Researcher: The target is a Nudix hydrolase domain-containing protein from Gemmatimonadota: MSHSPFRIQVTRRRKKNRKSQPRAQRETSAGGVVFRRGPDGHVRFLLIRDSYKNWGFPKGHLESNEPPADAARREVTEETGLNELVLHGPIKVIDWYFRFRGKTIHKYCHFFLFESRRGEPVPEEAEGITACVWHPFDEAQQVVSYDNARDVLQQAAEMQQALVQA

The starting design is a 63-residue minibinder: QRIYERWFENFYQSFLLYLKENGIDDPSDYEEVLKEFYLSYGGNPAQFPHFKAFVRRKMEEER

Where does it sit?

Modeller: Its first helix lies across the target's strands around Pro90, Ile91 and Val93, and reaches the helix bearing Met159 and Leu163. From the binder's second helix, Tyr41 meets the target's Pro68, Pro90 and Phe112. All structures and binding effects here are computed, not measured. Each mutant is compared with the template, meaning the best design so far.

Researcher: What does Y4D+L17I+Y41H+G42L do?

Modeller: It brings a large predicted loss, with no reliable placement on the target. Binder Leu17 normally rests on the target's Val93, Tyr108 and His110. Branching that side chain differently, or shrinking Tyr41 to histidine, could loosen the packing, but four simultaneous changes obscure the cause.

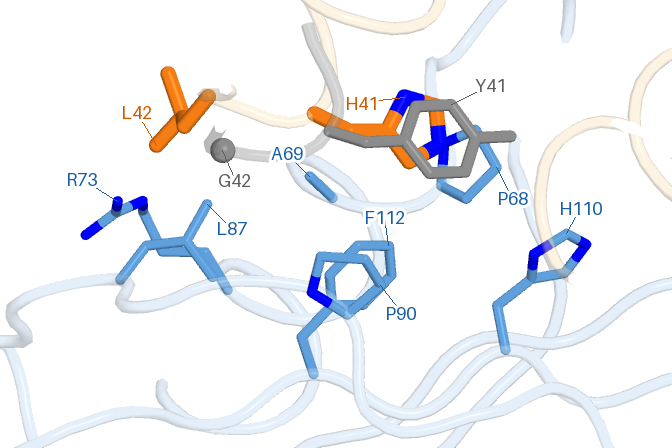
Y41H and G42L near target Pro68, Leu87, Pro90 and Phe112, with old side chains gray, new ones orange and target residues blue. Here and below, any dashes link polar atoms that lie close in one sampled model; a bond that most other predictions lack is treated as absent in the text.

Researcher: And I3A+Y4L+F11M+K20Y?

Modeller: Predicted binding is sharply reduced, and the pose is uncertain. The binder gives up Ile3, which lies against the target's Ala162 and Gln165, and the Phe11 ring over its Gly89 and Pro90. Either loss of nonpolar surface might matter.

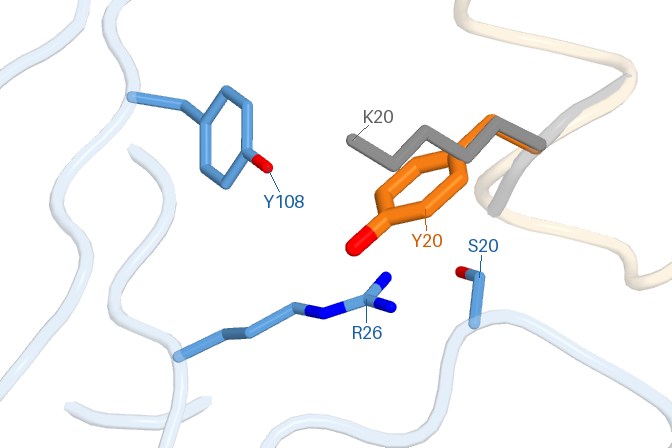
K20Y, overlaid on the template's pose, beside target Arg26 and Tyr108.

Researcher: What about R6T+W7F+S14F+K20E?

Modeller: This is predicted to improve binding, and becomes the template. In the first helix, Ser14 packs only against the target's Pro90, whereas Phe14 also covers Ile91, Lys92, Val93, His110 and Phe112, plausibly burying a largely nonpolar patch. Phe7 keeps the target's Met159 and Leu163 and adds Ala162. Glu20 forms a salt bridge with target Arg26, while Thr6 forfeits the one to Glu158. The binder shifts, taking its Tyr41 off Pro90. No single mutation can claim the gain.

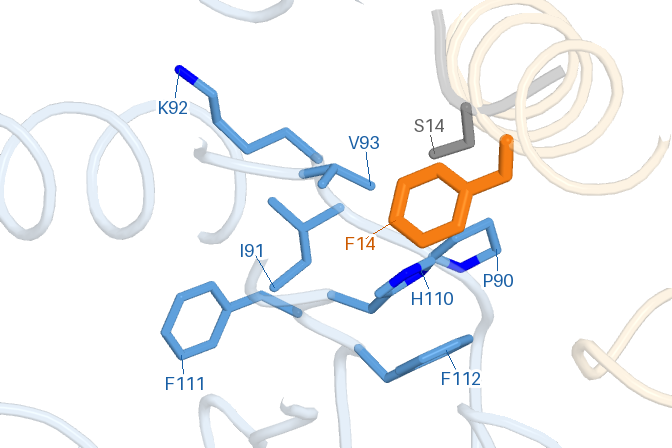
S14F with target Pro90, Ile91, Lys92, Val93, His110 and Phe112.

Researcher: How does F11W+Q13V fare?

Modeller: It is predicted to impair binding severely. Trp11 meets the target's Gly89 and Pro90 just as Phe11 does, so the larger ring finds no new partner. Val13 drops glutamine's contact with target Phe6, and binder Ile3 leaves target Gln165. Valine's weak preference for helices may contribute.

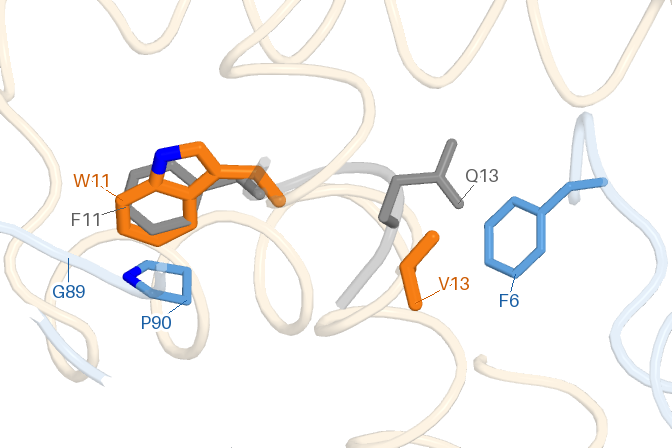
F11W and Q13V with target Phe6, Gly89 and Pro90.

Researcher: Take F14T+Y41F.

Modeller: Predicted binding is reduced. Thr14 retains only Pro90 from the broad target patch under Phe14, while Phe41 keeps tyrosine's partners, Pro68 and Phe112. The binder moves and its Phe7 picks up target His88. The uncovered patch seems the likelier cause, though the missing tyrosine hydroxyl may count too.

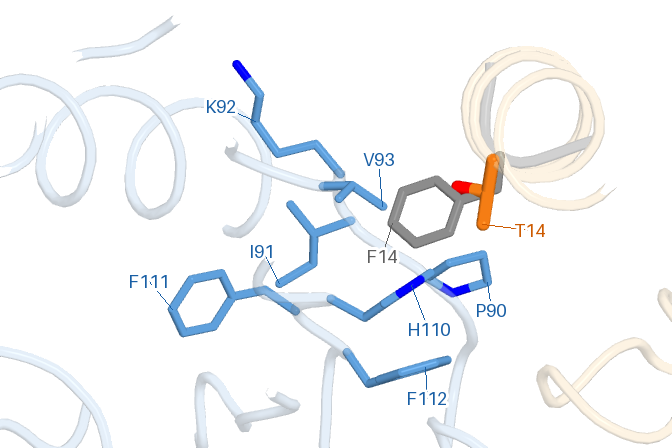
F14T with target Pro90, Val93, His110 and Phe112.

Researcher: What happens with Q13N+Y41W?

Modeller: There is a large predicted loss, and no dependable pose to inspect. Tryptophan may be too bulky where Tyr41 fits against the target's Pro68 and Phe112. Asparagine also shortens the side chain that reaches target Phe6, and suits a helix less well than glutamine.

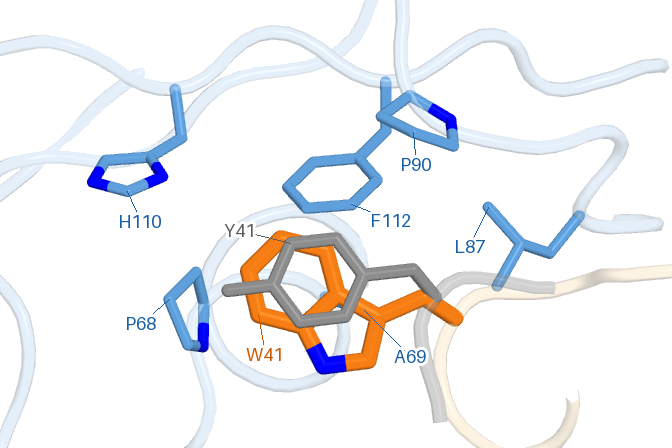
Y41W with target Pro68, Pro90 and Phe112.

Researcher: And Q13M+F14Y+G23A+D25E?

Modeller: That is predicted to destabilize the complex greatly, leaving the binder's position unclear. Tyr14 adds a hydroxyl to a ring surrounded by target residues, where it might lack room or a hydrogen-bond partner. Binder Gln13 and the loop residue Asp25, which touch the target's Phe6 and Arg12 respectively, change as well.

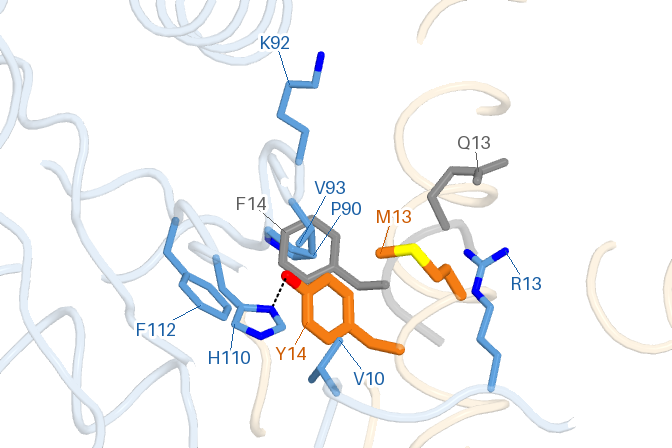
F14Y and Q13M with target Val10, Arg13, Pro90, Val93 and Phe112.

Researcher: What of F11K+F14Y?

Modeller: Predicted binding falls steeply, without a trustworthy pose. Lysine replaces the ring on the target's Gly89 and Pro90 with a flexible, charged chain. Tyr14 has now appeared in two heavy losses, which casts suspicion on it, though neither isolates it.

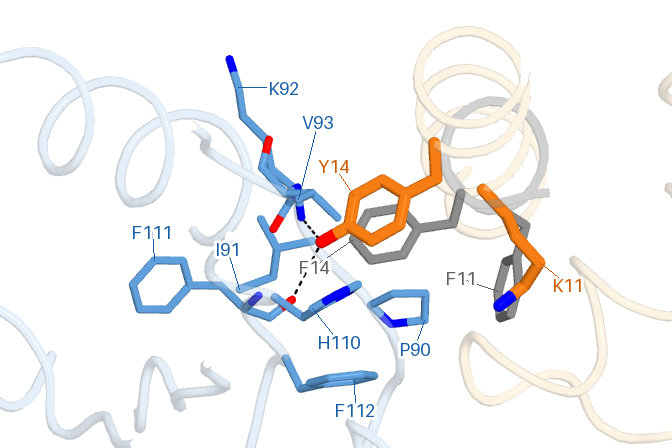
F14Y and F11K with target Pro90, Val93, His110 and Phe112.

Researcher: How about F7Y+L16M+I24M+S40Q?

Modeller: The result is a predicted loss. Tyr7 hydrogen-bonds to the backbone of target His88 and keeps Met159, but leaves Ala162 and Leu163 as the pose shifts. Binder Ile3 loses target Gln165, and Met16 lacks leucine's contact with target Val10. Met24 and Gln40 only graze the target.

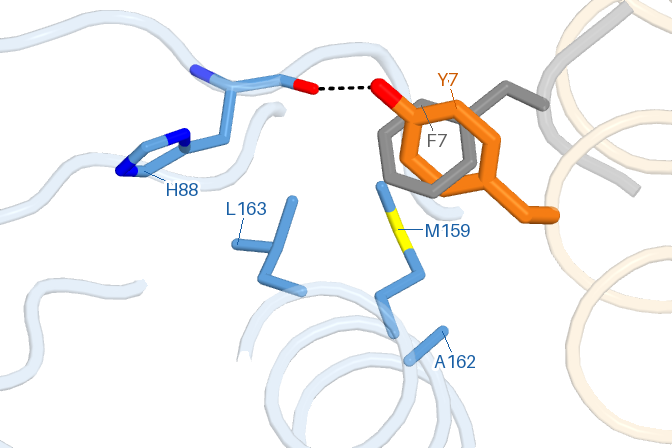
F7Y with target His88, Met159, Ala162 and Leu163.

Researcher: And F7Y+Y12F?

Modeller: This is predicted to impair binding. Neither residue at binder position 12 makes steady contact. Tyr7 again bonds to the target's His88 backbone, keeping Met159 and Leu163 but not Ala162, and the shifted binder loses its Glu20 bridge to target Arg26. Both Tyr7 mutants suggest that this hydrogen bond does not repay the rearrangement that accompanies it.

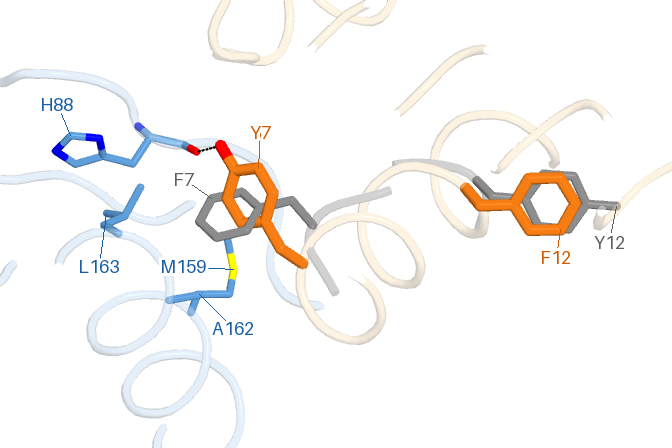
F7Y and Y12F with target His88, Met159, Ala162 and Leu163.

Researcher: What does P27L+F37R give?

Modeller: A predicted gain, and both mutations are carried forward. In the binder's loop, Leu27 finds a nonpolar partner in target Ile8, where proline has no steady contact. Position 37, in the second helix, stays off the target, and arginine may suit that spot if it is exposed.

The pose also changes. Binder Asn10 hydrogen-bonds to target Gln155, Glu21 settles against Tyr108, and Ser40 makes a backbone-to-backbone hydrogen bond with Ala69. In exchange, the binder's Ile3, Phe11 and Glu20 lose the target's Gln165, Gly89 and Arg26 respectively. The benefit may lie in this overall reseating.

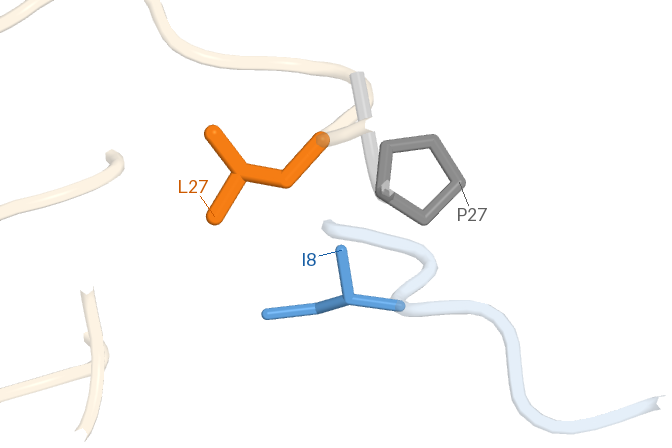
P27L beside target Ile8, with the earlier binder overlaid on the new pose.

Researcher: Consider F11Y+S40A.

Modeller: The pair is predicted to stabilize the complex and makes the new template. With another shift in pose, Ala40 keeps the backbone bond to target Ala69 and adds packing against Pro67. A methyl group suits a proline neighbor, and alanine favors helices more than serine does. Tyr11 rests on target Pro90 as phenylalanine does, so its contacts reveal no advantage.

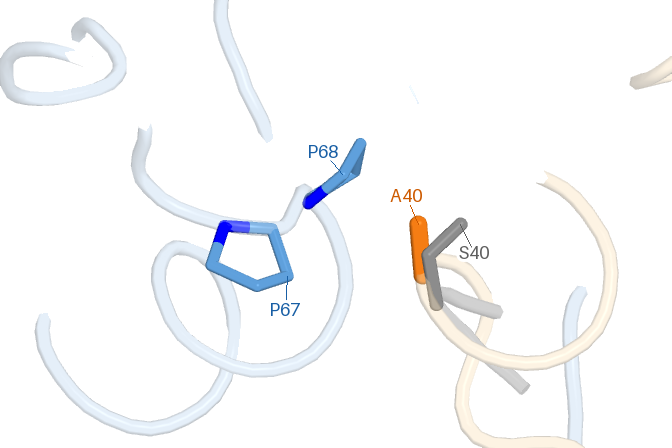
S40A beside target Pro67 and Pro68.

Researcher: What follows from G23D+R63Q?

Modeller: Predicted binding is essentially unchanged, so the template stays. Both replace binder loop residues that have no steady contact. Asp23 forms a salt bridge with target Arg23, and the terminal Gln63 brushes target Arg7. An exposed charge pair may gain little over its interactions with water.

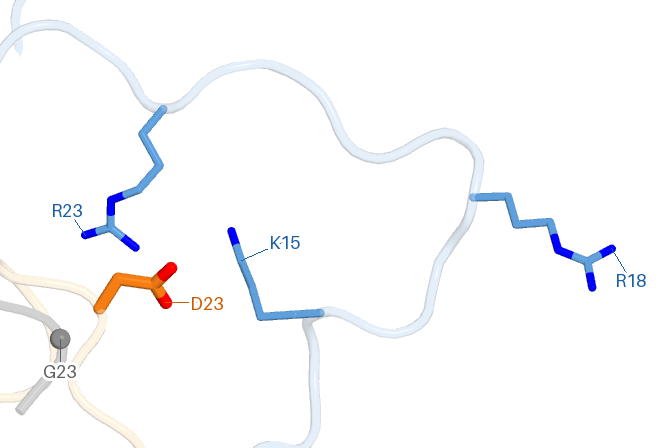
G23D with target Lys15, Arg18 and Arg23.

Researcher: And Y11F+F14W?

Modeller: Predicted binding is greatly reduced, and no convincing pose emerges. Phe11 is present in earlier templates that dock, so Trp14 is the stronger suspect. Its double ring may not fit among the target's Pro90, Val93, His110 and Phe112.

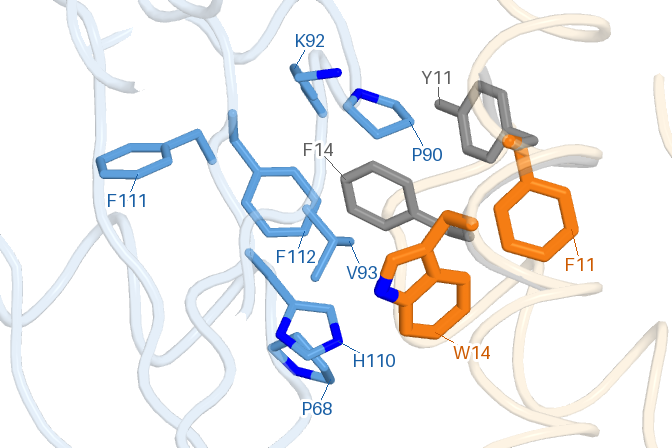
F14W and Y11F, overlaid on the template's pose, with target Pro90, Val93, His110 and Phe112.

Researcher: How does F7W+E20S compare?

Modeller: It shows a large predicted loss. Trp7 meets the target's Met159 and Leu163 just as Phe7 does, and Ser20 gives up only a glancing contact with target Arg13. The pose shifts, but these contacts do not explain so large a drop.

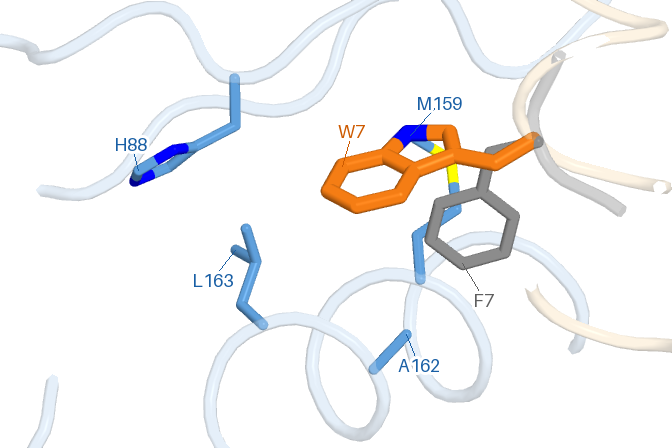
F7W with target Met159, Ala162 and Leu163, the earlier binder overlaid on the new pose.

Researcher: What about Y11W+F14V?

Modeller: This is predicted to destabilize the complex substantially. Val14 reaches only target Pro90, echoing serine and threonine there, so nonpolar character without size seems insufficient. Trp11 keeps Pro90 and adds Gly89, but the binder moves and its Glu21 loses a backbone hydrogen bond with target Arg26.

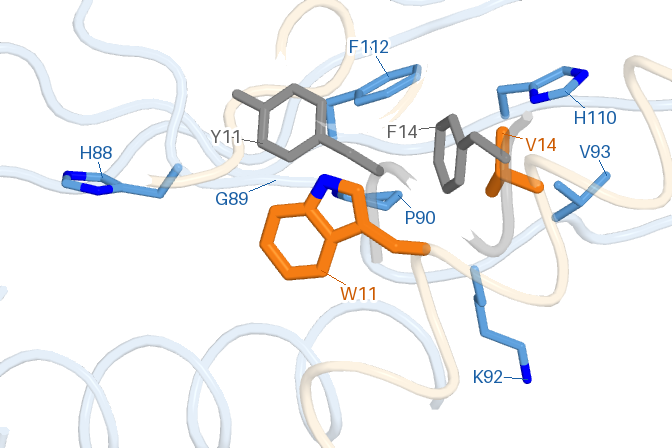
F14V and Y11W with target Gly89, Pro90, Val93, His110 and Phe112.

Researcher: And E20Y+E21W?

Modeller: A large predicted loss follows, with no secure placement. In the template, Glu21 packs against the target's Arg26 and Tyr108, and holds Arg26 through both a salt bridge and a backbone hydrogen bond. Tryptophan cannot supply that charge pairing, and replacing both glutamates probably weakens attraction to this arginine-rich region.

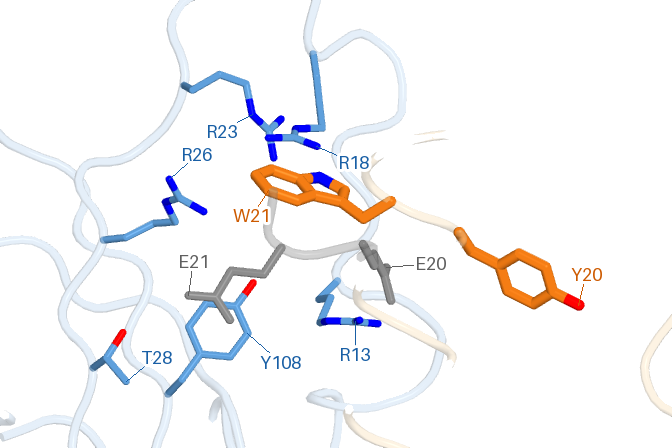
E21W and E20Y, overlaid on the template's pose, with target Arg13, Arg26 and Tyr108.

Researcher: What does Y41N+G42P do?

Modeller: It is predicted to impair binding heavily. Asn41 merely skims the target's Pro90 and Phe112, whereas tyrosine packs against Pro68 and Phe112. Pro42 gains packing on target Leu87 but may constrain the backbone after the second helix. In the altered pose, binder Ala40 loses its bond to target Ala69, and target Ile91 contacts binder Asn10 instead of Phe14.

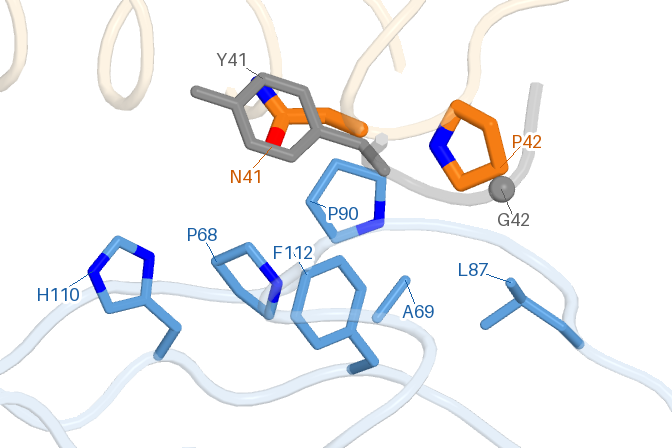
Y41N and G42P with target Pro68, Ala69, Leu87 and Phe112.

Researcher: Which design is best overall?

Modeller: The one carrying R6T+W7F+F11Y+S14F+K20E+P27L+F37R+S40A. It has a confidently modelled interface and a large predicted gain over the start: QRIYETFFENYYQFFLLYLEENGIDDLSDYEEVLKERYLAYGGNPAQFPHFKAFVRRKMEEER

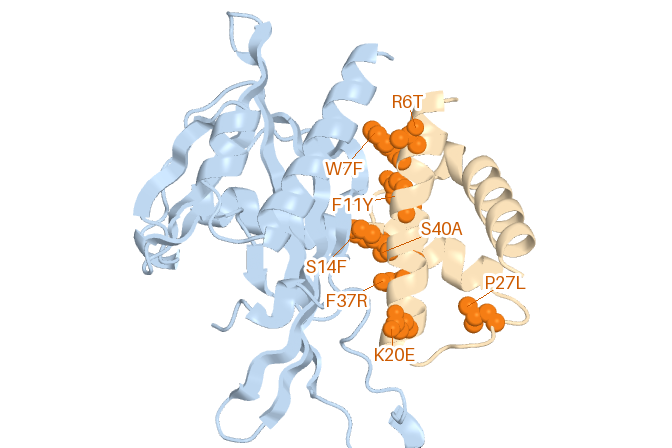
The final complex, with the target pale blue, the binder pale orange and side chains that differ from the start as orange spheres.

Researcher: What does this target want from a binder?

Modeller: The predictions favor well-fitted aromatic rings, although mutations come in groups, so individual preferences are inferences. Phenylalanine at binder position 14 covers the target's strands from Pro90 to Val93, plus His110 and Phe112. Phe7 rests on the target's Met159 and Leu163, Tyr11 on its Pro90, and Tyr41 on its Pro68 and Phe112.

Around these, the favored binder has nonpolar Ile3 against target Ala166 and Leu17 against Val93 and Tyr108. Its small Ala40 sits by the target's Pro67 and bonds to the Ala69 backbone. Polar anchors come from Asn10, bonding to target Gln155 and the Pro90 backbone, and from acidic Glu21, pairing with target Arg26.

The predictions argue against shrinking or enlarging Phe14, replacing Tyr41, putting tyrosine at 7 or tryptophan at 7 or 11, and swapping the glutamates at 20 and 21 for aromatics. An extra hydrogen bond or peripheral salt bridge does not by itself ensure a predicted gain.